Editing a nanobody against a helix-turn-helix protein

How do you cover exposed hydrophobic side chains when charges of both signs lie right beside them? That is the problem at this site on a helix-turn-helix protein from Eubacteriales, where a binder has to fit across helices, strands and loops. The binder here is a nanobody. All structures are model-generated and all effects on binding are predicted from them, so nothing is measured.

Target sequence: MPVFRVPKRNNYTVMSNVHLRDPNLSLKAKGLLSYMLSNPDDWDYSIRGLASQNRDGLDSVRTGLKELEAHHYLKREKVRDAQGHIIDYDYQIFEQPFS

Starting nanobody: EVQLVESGGGVVQPGRSLRLSCAASGFELEYYMMHWVRQAPGKGLEWIGNIDFMGTINYNPSLKSLVTISRDDSTNTLYLQMNSLRAEDTAIYYCAKNRGSRIRGSGGDYFGYWGKGTLVTVSS

The two are predicted to dock like this:
Amino acid sequence: MPVFRVPKRNNYTVMSNVHLRDPNLSLKAKGLLSYMLSNPDDWDYSIRGLASQNRDGLDSVRTGLKELEAHHYLKREKVRDAQGHIIDYDYQIFEQPFS
Amino acid sequence: EVQLVESGGGVVQPGRSLRLSCAASGFELEYYMMHWVRQAPGKGLEWIGNIDFMGTINYNPSLKSLVTISRDDSTNTLYLQMNSLRAEDTAIYYCAKNRGSRIRGSGGDYFGYWGKGTLVTVSS
């Protein structure tokens, strides 16, 4: 049996296999989460940026994000003004489903 | 260039319904959180509600029974449906797009882009 080795290079990511082995996630959702996790922690995500930097349209990205939210890999945190009104959401992504 | 143009305002009788439109250009409004805000004569700004990228709608609890927010992504237009209008609903109605940054505790203009507004006058 041949042994294949890839030379170590810059520009790679080590990530958890939890989402990759999750049978309840589509390949789209696995790919989208993997892409987002491959970027630096301080990367400024935008929905437009995710779509434009990949071959996916807006609806494809939205569907993937909704799936990730439904399976607890993405959480929308409410941002409130001084009167308690929800005026925005902060998005958080997770390597493992949160509870 | 980002532009927001409100329309559909005017003089209406108490008890009637009115639908306001906000036509967006220079961006696709479905990517962003969009808001409706109003300002009655001599009063401060009052937030009405918003709709986010995911389609989730939030309302000011004091106005929730009066209003419905929707959008039509094919025409890049945001809507505000108002029912059972009263004199106290007389105001200039604005749509707004988030600036894209959140400055904690600033108290400043959270909305980066505003329309010029449309006047609604509820009078018999």
């Amino acid at each position: 049996m041949p042994v294949f080795r890839v030379p170590k290079r810059n520009n790679y990511t080590v990530m958890s296999n939890v989402h990759l082995r999750d049978p309840n996630l589509s390949l789209k959702a696995k790919g989208l989460l993997s892409y987002m996790l491959s970027n630096p922690d301080d990367w400024d995500y935008s929905i437009r940026g995710l779509a434009s930097q990949n071959r996916d349209g807006l609806d494809s990205v939205r569907t993937g994000l909704k799936e990730l939210e439904a399976h607890h890999y993405l959480k929308r945190e409410k941002v409130r003004d001084a009167q308690g009104h929800i005026i925005d959401y902060d998005y958080q992504i997770f390597e493992q489903p949160f509870s | 260039e980002v532009q927001l143009v409100e329309s559909g305002g005017g003089v209406v009788q108490p008890g009637r319904s009115l639908r306001l439109s906000c036509a967006a250009s220079g961006f696709e409004l479905e990517y962003y959180m969009m808001h409706w805000v109003r300002q009655a004569p001599g009063k401060g700004l009052e937030w009405i509600g918003n709709i986010d990228f995911m389609g989730t709608i939030n309302y000011n609890p004091s106005l929730k029974s009066l209003v419905t927010i929707s959008r039509d992504d094919s025409t890049n237009t945001l809507y505000l449906q108002m029912n059972s209008l009263r004199a106290e609903d007389t105001a200039i109605y604005y749509c707004a797009k988030n600036r894209g940054s959140r400055i904690r505790g600033s108290g400043g203009d959270y909305f980066g882009y505003w329309g010029k507004g449309t006047l609604v006058t509820v009078s018999s």

Numbering runs sequentially along each chain, with no antibody scheme. At the start, binder Y31, F53 and M54 lie against the target's helices, while binder M33, H35 and Y110 gather around target I87 on a strand. Each trial edits the running best, initially this design.

1. M to L at position 54 with G to P at position 105 in the binder is expected to lower affinity for the target. Binder M54, in CDR2, rests against target L65, K66 and R76, while G105 in CDR3 has no steady contact. The variant cannot be placed with confidence. Branched leucine may fit less well than flexible methionine, or proline may constrain the loop. The starting design stays.

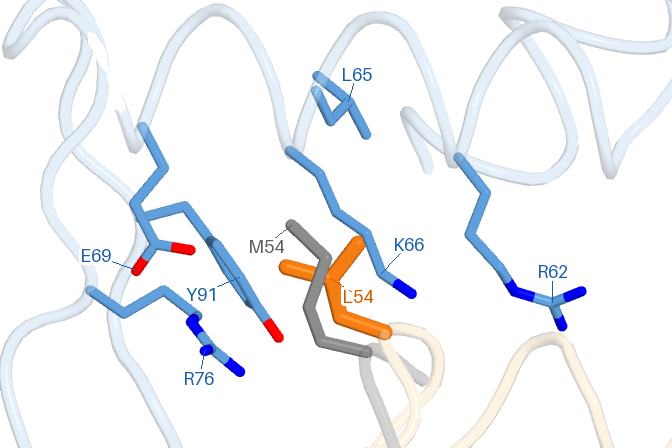
M to L at position 54, with the old side chain gray, the new one orange and target residues, including L65, K66 and R76, blue. Each close-up shows one of several predicted models, with close polar atoms joined by dashes; the description keeps to bonds found in a majority of the models.

2. The predicted outcome of N to S at position 98 for engagement of the target is a large loss. Binder N98, in CDR3, hydrogen bonds to target D88 and the backbone of target I87. With serine, no reliable complex emerges, plausibly because the shorter side chain cannot bridge to these partners. The edit is dropped.

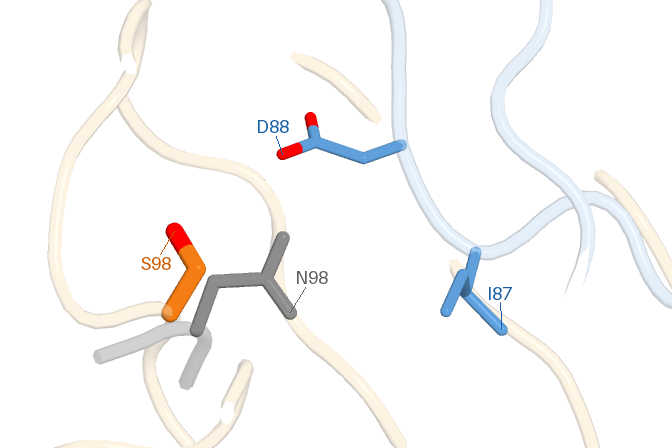
N to S at position 98, beside target I87 and D88.

3. Predicted affinity for the target after M to I at position 34 and M to E at position 54: greatly reduced. Binder M34 has no steady target contact, whereas M54 lies on target L65, K66 and R76. The variant's placement is uncertain. Glutamate may be too polar for that packing despite the nearby positive charges, though the edit at 34 could also disturb the nanobody itself. Neither is kept.

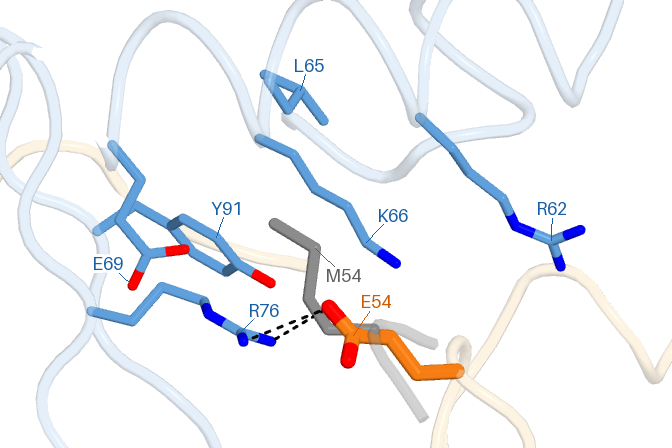
M to E at position 54, with target L65, K66, E69 and R76.

4. M to Y at position 33 with F to D at position 53 is expected to lower affinity sharply. Binder M33 covers target I87, D88 and Y89, and binder F53 sits among target I47, L58, R62 and L65. No dependable pose remains. Aspartate would put a charge in a largely hydrophobic patch and tyrosine might crowd the strand, so either could be responsible. Both are discarded.

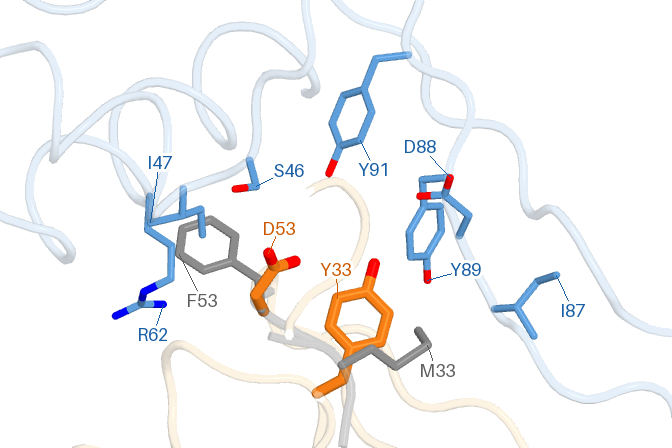
F to D at position 53 and M to Y at position 33, with target I47, R62, I87 and Y89.

5. The predicted outcome of I to L at position 103 with R to G at position 104 is an improvement. Neither original CDR3 residue has a steady contact. Now binder L103 packs against target Y45, I47, L50 and Y91 and makes backbone-to-backbone hydrogen bonds with Y45 and Y91, while binder G104 grazes target Y89, D90 and Y91. Binder N98 gives up its bond to target D88. Glycine may let the loop turn so that leucine reaches the hydrophobic patch, but the credit belongs to the pair. This becomes the running best.

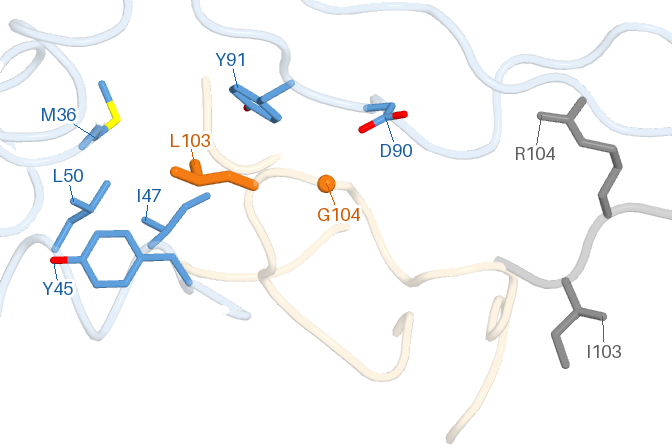
I to L at position 103 and R to G at position 104, with the old binder laid onto the new pose near target Y45, I47, L50 and Y91.

6. Predicted affinity after S to G at position 106: essentially unchanged. Binder S106 hydrogen bonds to target D88 through both backbone and side chain, and glycine keeps the backbone bond. The hydroxyl apparently adds little, as often happens when water can serve equally well. The running best keeps serine.

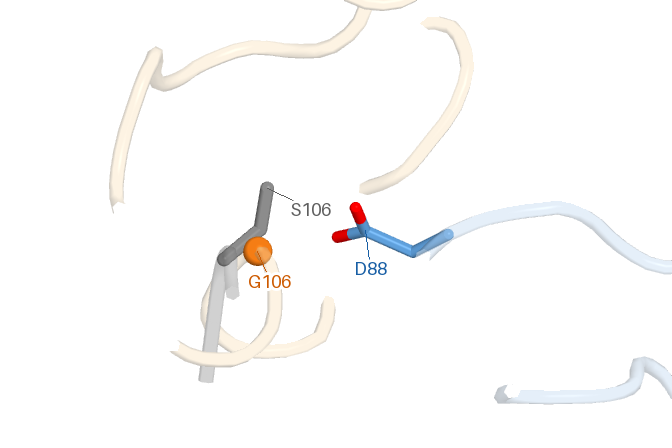
S to G at position 106, beside target D88.

7. G to P at position 105 with Y to H at position 110 is expected to raise affinity for the target. Binder H110 retains tyrosine's packing against target I87 and D88 and adds a hydrogen bond to D88, and binder F111 now reaches I87 too. P105 only brushes target D90, where glycine skimmed D88 through D90. Histidine's new bond or a stiffer loop could explain the gain. The same proline appears in trial 1, so it is at least tolerated in this new setting. Both edits are carried forward.

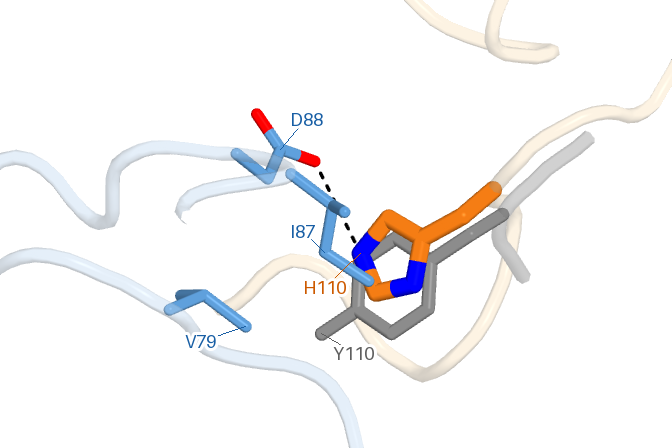
Y to H at position 110, with target V79, I87 and D88.

8. The predicted outcome of N to Y at position 58 with R to N at position 102 is a large loss. Binder N58 lies against target I86 and hydrogen bonds to target Y89, while binder R102 by now only skims target D44, Y45 and S46. The variant has no trustworthy pose. A bulky ring replacing a compact amide is a reasonable suspect, although the edits are not separated. Neither is kept.

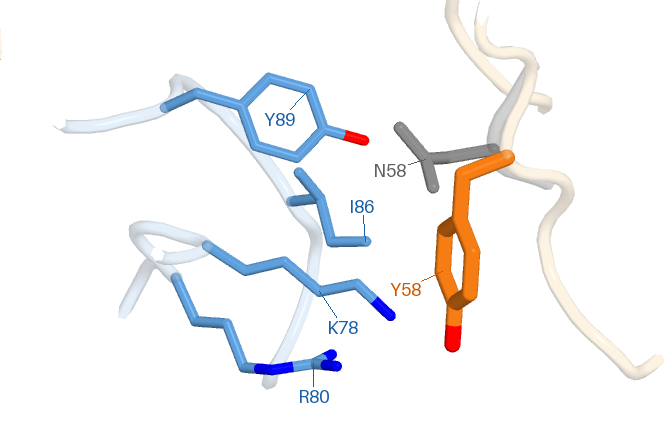
N to Y at position 58, with target K78, R80, I86 and Y89.

9. Predicted affinity after D to Y at position 52 and S to Y at position 101: greatly reduced. Binder D52 forms a salt bridge with target R76 and touches Y89, and binder S101 pairs backbone to backbone with target I47. The edited nanobody cannot be positioned reliably. Tyrosine removes the charge at 52, and either ring may be too large for its place. The running best stands.

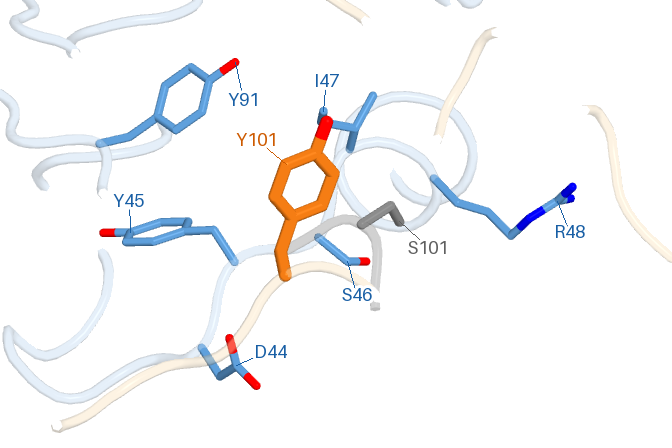
S to Y at position 101, with the variant laid onto the earlier design's pose near target Y45, S46, I47 and R48.

10. F to P at position 53 with N to D at position 58 is expected to lower affinity sharply. Binder P53 keeps the contact with target I47 and the backbone bond to R62, but lacks the ring's packing against L58 and R62. Binder D58 retains asparagine's contacts and adds a salt bridge to target R76. Among other shifts, binder E30 trades its salt bridge with target R62 for a backbone bond, and binder M54 leaves R76. Lost packing may outweigh the new polar contacts. Both edits are dropped.

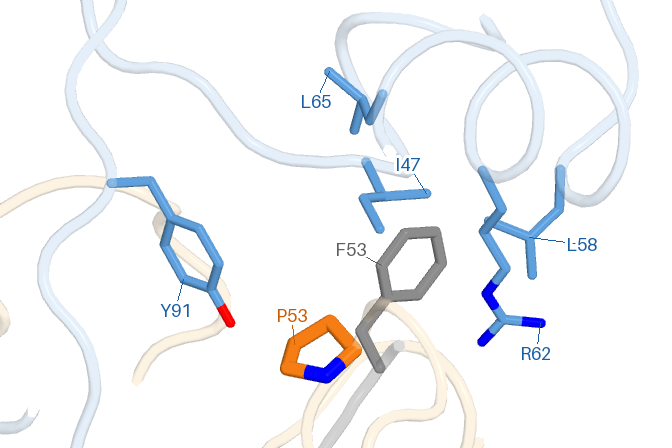
F to P at position 53, with target I47, L58, R62 and L65.

11. The predicted outcome of E to R at position 30 for engagement of the target is a large loss. Binder E30, in CDR1, touches target L58 and pairs with R62, but sits near the like charge of target D59. Arginine pairs with D59 instead and gives up the other contacts. Packing shifts as well: binder Y31, F53 and L103 lose target R48, L58 and L50 respectively, though F53 gains Y91 and L103 gains L65. Relieving the repulsion seems not to repay the disruption, and E30 stays.

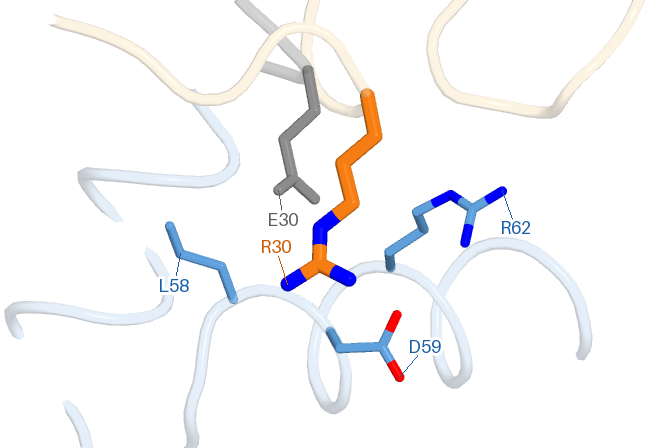
E to R at position 30, with target L58, D59 and R62.

12. Predicted affinity after L to P at position 103 and H to Y at position 110: reduced. Proline, which has no backbone NH to donate, loses leucine's hydrogen bond with target Y45 and all its packing. Binder Y110 holds target I87 but not D88. Binder S101 and F111 lose their contacts too, and a salt bridge from binder E28 to target R48 disappears. Gains such as binder R102 pairing with target D90 apparently fall short of compensating. The running best is unchanged.

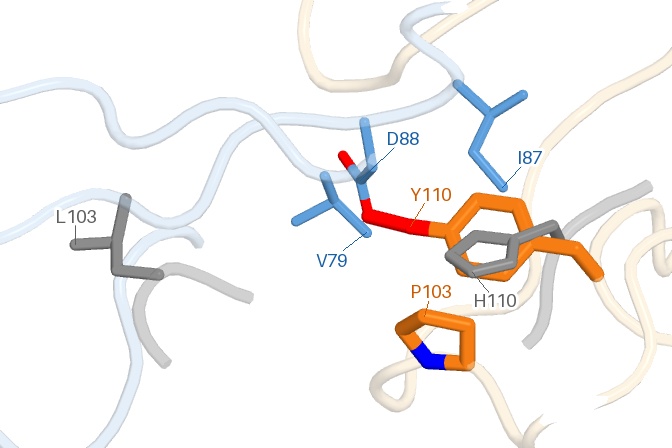
L to P at position 103 and H to Y at position 110, with the old binder laid onto the new pose and target V79, I87 and D88 drawn.

13. F to Y at position 53 with L to P at position 103 is expected to lower affinity greatly. Binder F53 and L103 both touch target I47 and cover the hydrophobic surface around it, and after the edits no convincing complex is found. Proline may again detach CDR3, and tyrosine's hydroxyl may be costly to bury, but their shares are unknown. Neither is kept.

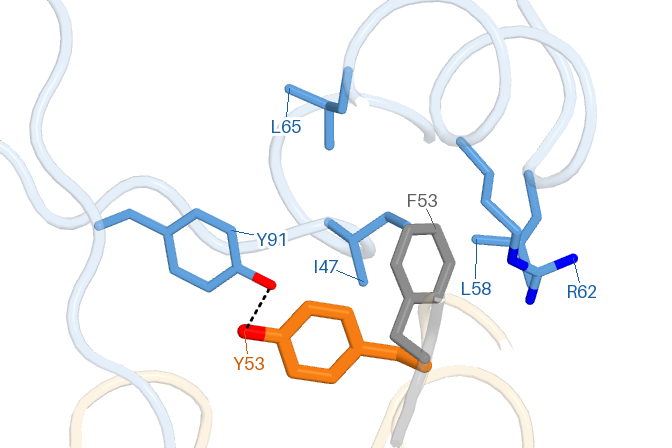
F to Y at position 53, with target I47, L58, R62 and L65.

14. The predicted outcome of E to R at position 30 with N to Q at position 98 is a large loss. Binder E30 pairs with target R62 and binder N98 bonds to the backbone of target I87, whereas the variant's contacts are too uncertain to describe. Arginine alone is very costly in trial 11, so this says little about glutamine except that it provides no rescue. Both edits are dropped.

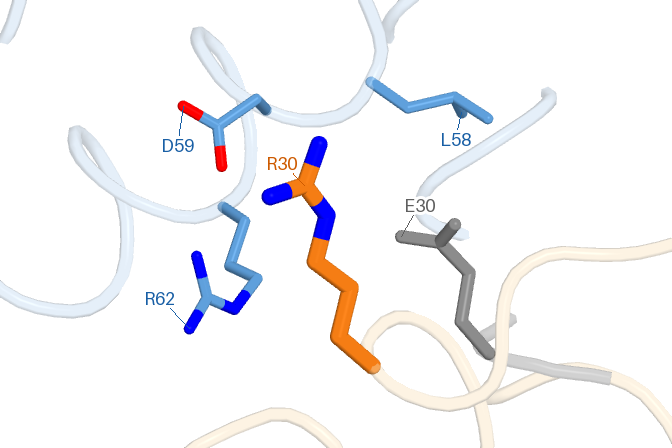
E to R at position 30, beside target L58, D59 and R62.

15. Predicted affinity after E to F at position 30 and F to L at position 111: reduced. Binder F30 still touches target L58 but cannot form the salt bridge with R62, and the smaller L111 no longer reaches target I87. Either loss could matter, though the result fits the idea that an acid at 30 is useful. The running best stands.

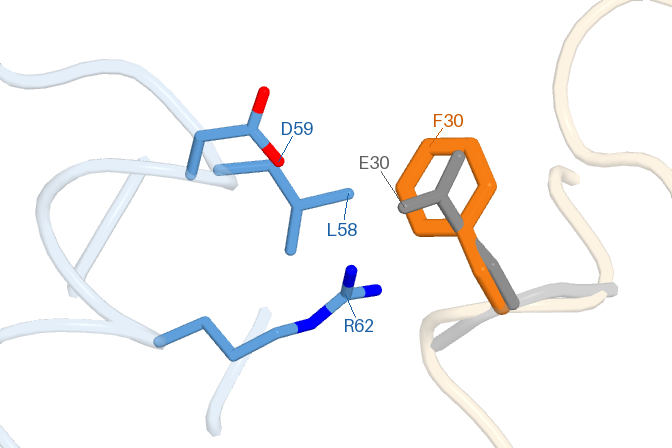
E to F at position 30, with target L58, D59 and R62.

16. T to E at position 56 in the binder is expected to lower affinity for the target. Threonine's hydrogen bond to target R76 becomes a salt bridge with added packing. However, binder M54 loses R76, and binder F53 shifts from target L58 and R62 toward Y91. Since R76 already pairs with binder D52, another acid may add little while pulling CDR2 out of position. T56 stays.

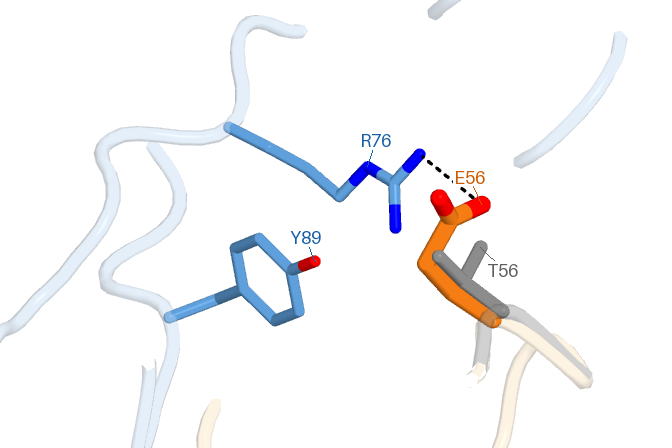
T to E at position 56, with target R76 and Y89.

17. The predicted outcome of Y to V at position 31 for engagement of the target is an improvement. Valine keeps tyrosine's contacts with target I47 and L58 and gives up R48, while binder F53 gains target V61. A compact hydrophobic side chain may let the neighbouring ring settle further against the helix. The edit joins the running best.

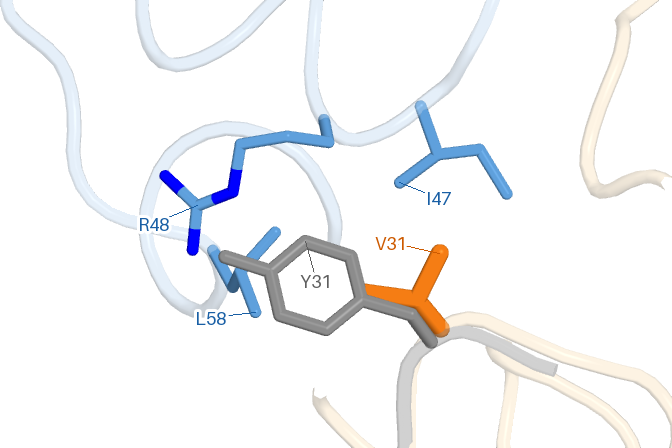
Y to V at position 31, with target I47, R48 and L58.

18. Predicted affinity after N to F at position 50 and D to N at position 52: greatly reduced. Binder F50 exchanges a hydrogen bond to the backbone of target I86 for packing against I87, D88 and Y89. It seems to displace its neighbours, since binder M33 loses I87 and Y89 and binder H35 loses I87. Binder N52 hydrogen bonds to target Y91, but the salt bridge with R76 is gone. Either edit could account for the loss, and neither is kept.

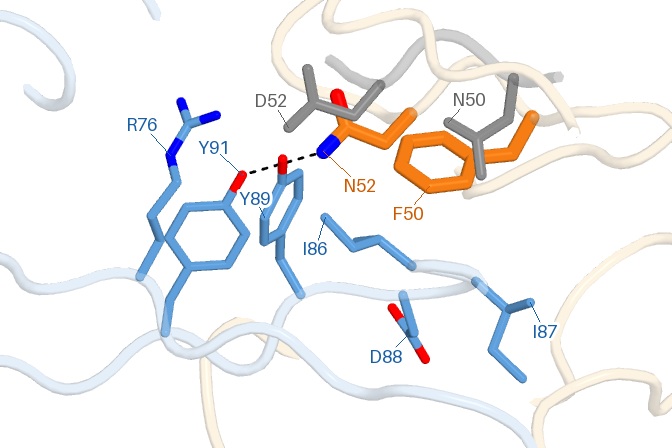
N to F at position 50 and D to N at position 52, with target R76, I86, I87, Y89 and Y91.

The overall best is the design from trial 17, which carries V31, L103, G104, P105 and H110. It is predicted to bind far better than the start, and its interface is modelled with confidence.

Final nanobody: EVQLVESGGGVVQPGRSLRLSCAASGFELEVYMMHWVRQAPGKGLEWIGNIDFMGTINYNPSLKSLVTISRDDSTNTLYLQMNSLRAEDTAIYYCAKNRGSRLGPSGGDHFGYWGKGTLVTVSS

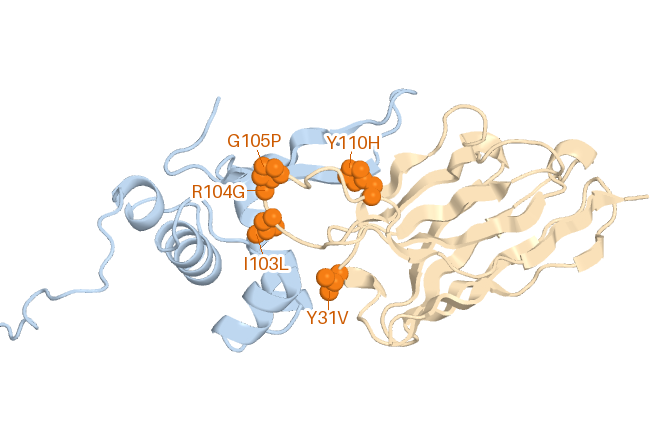
The whole final complex, with the target pale blue, the binder pale orange and the side chains that differ from the start as orange spheres.

For this target, the predictions favor well-fitted hydrophobic side chains around target I47: a small valine at binder position 31, phenylalanine at 53, and leucine at 103 followed by glycine. Methionine at 54 extends that cover to target L65. Along the strand, they favor binder M33, H35, H110 and F111 around target I87, with H110 supported only in combination with P105. Compact asparagines at binder positions 50, 58 and 98 supply hydrogen bonds there, and the evidence is clearest for N98. Acids at binder positions 30 and 52 answer target R62 and R76, with neutral threonine preferred to glutamate at 56.

The predictions argue against reversing the binder's charge at 30, shortening the side chain at 98 or adding an acid at 56. Less directly, because the edits come in pairs, they also disfavor acids at 53 or 54, proline at 53 or 103, and large rings at 50, 52, 58 or 101. Throughout, they favor keeping the existing packing over gaining a salt bridge that disturbs it.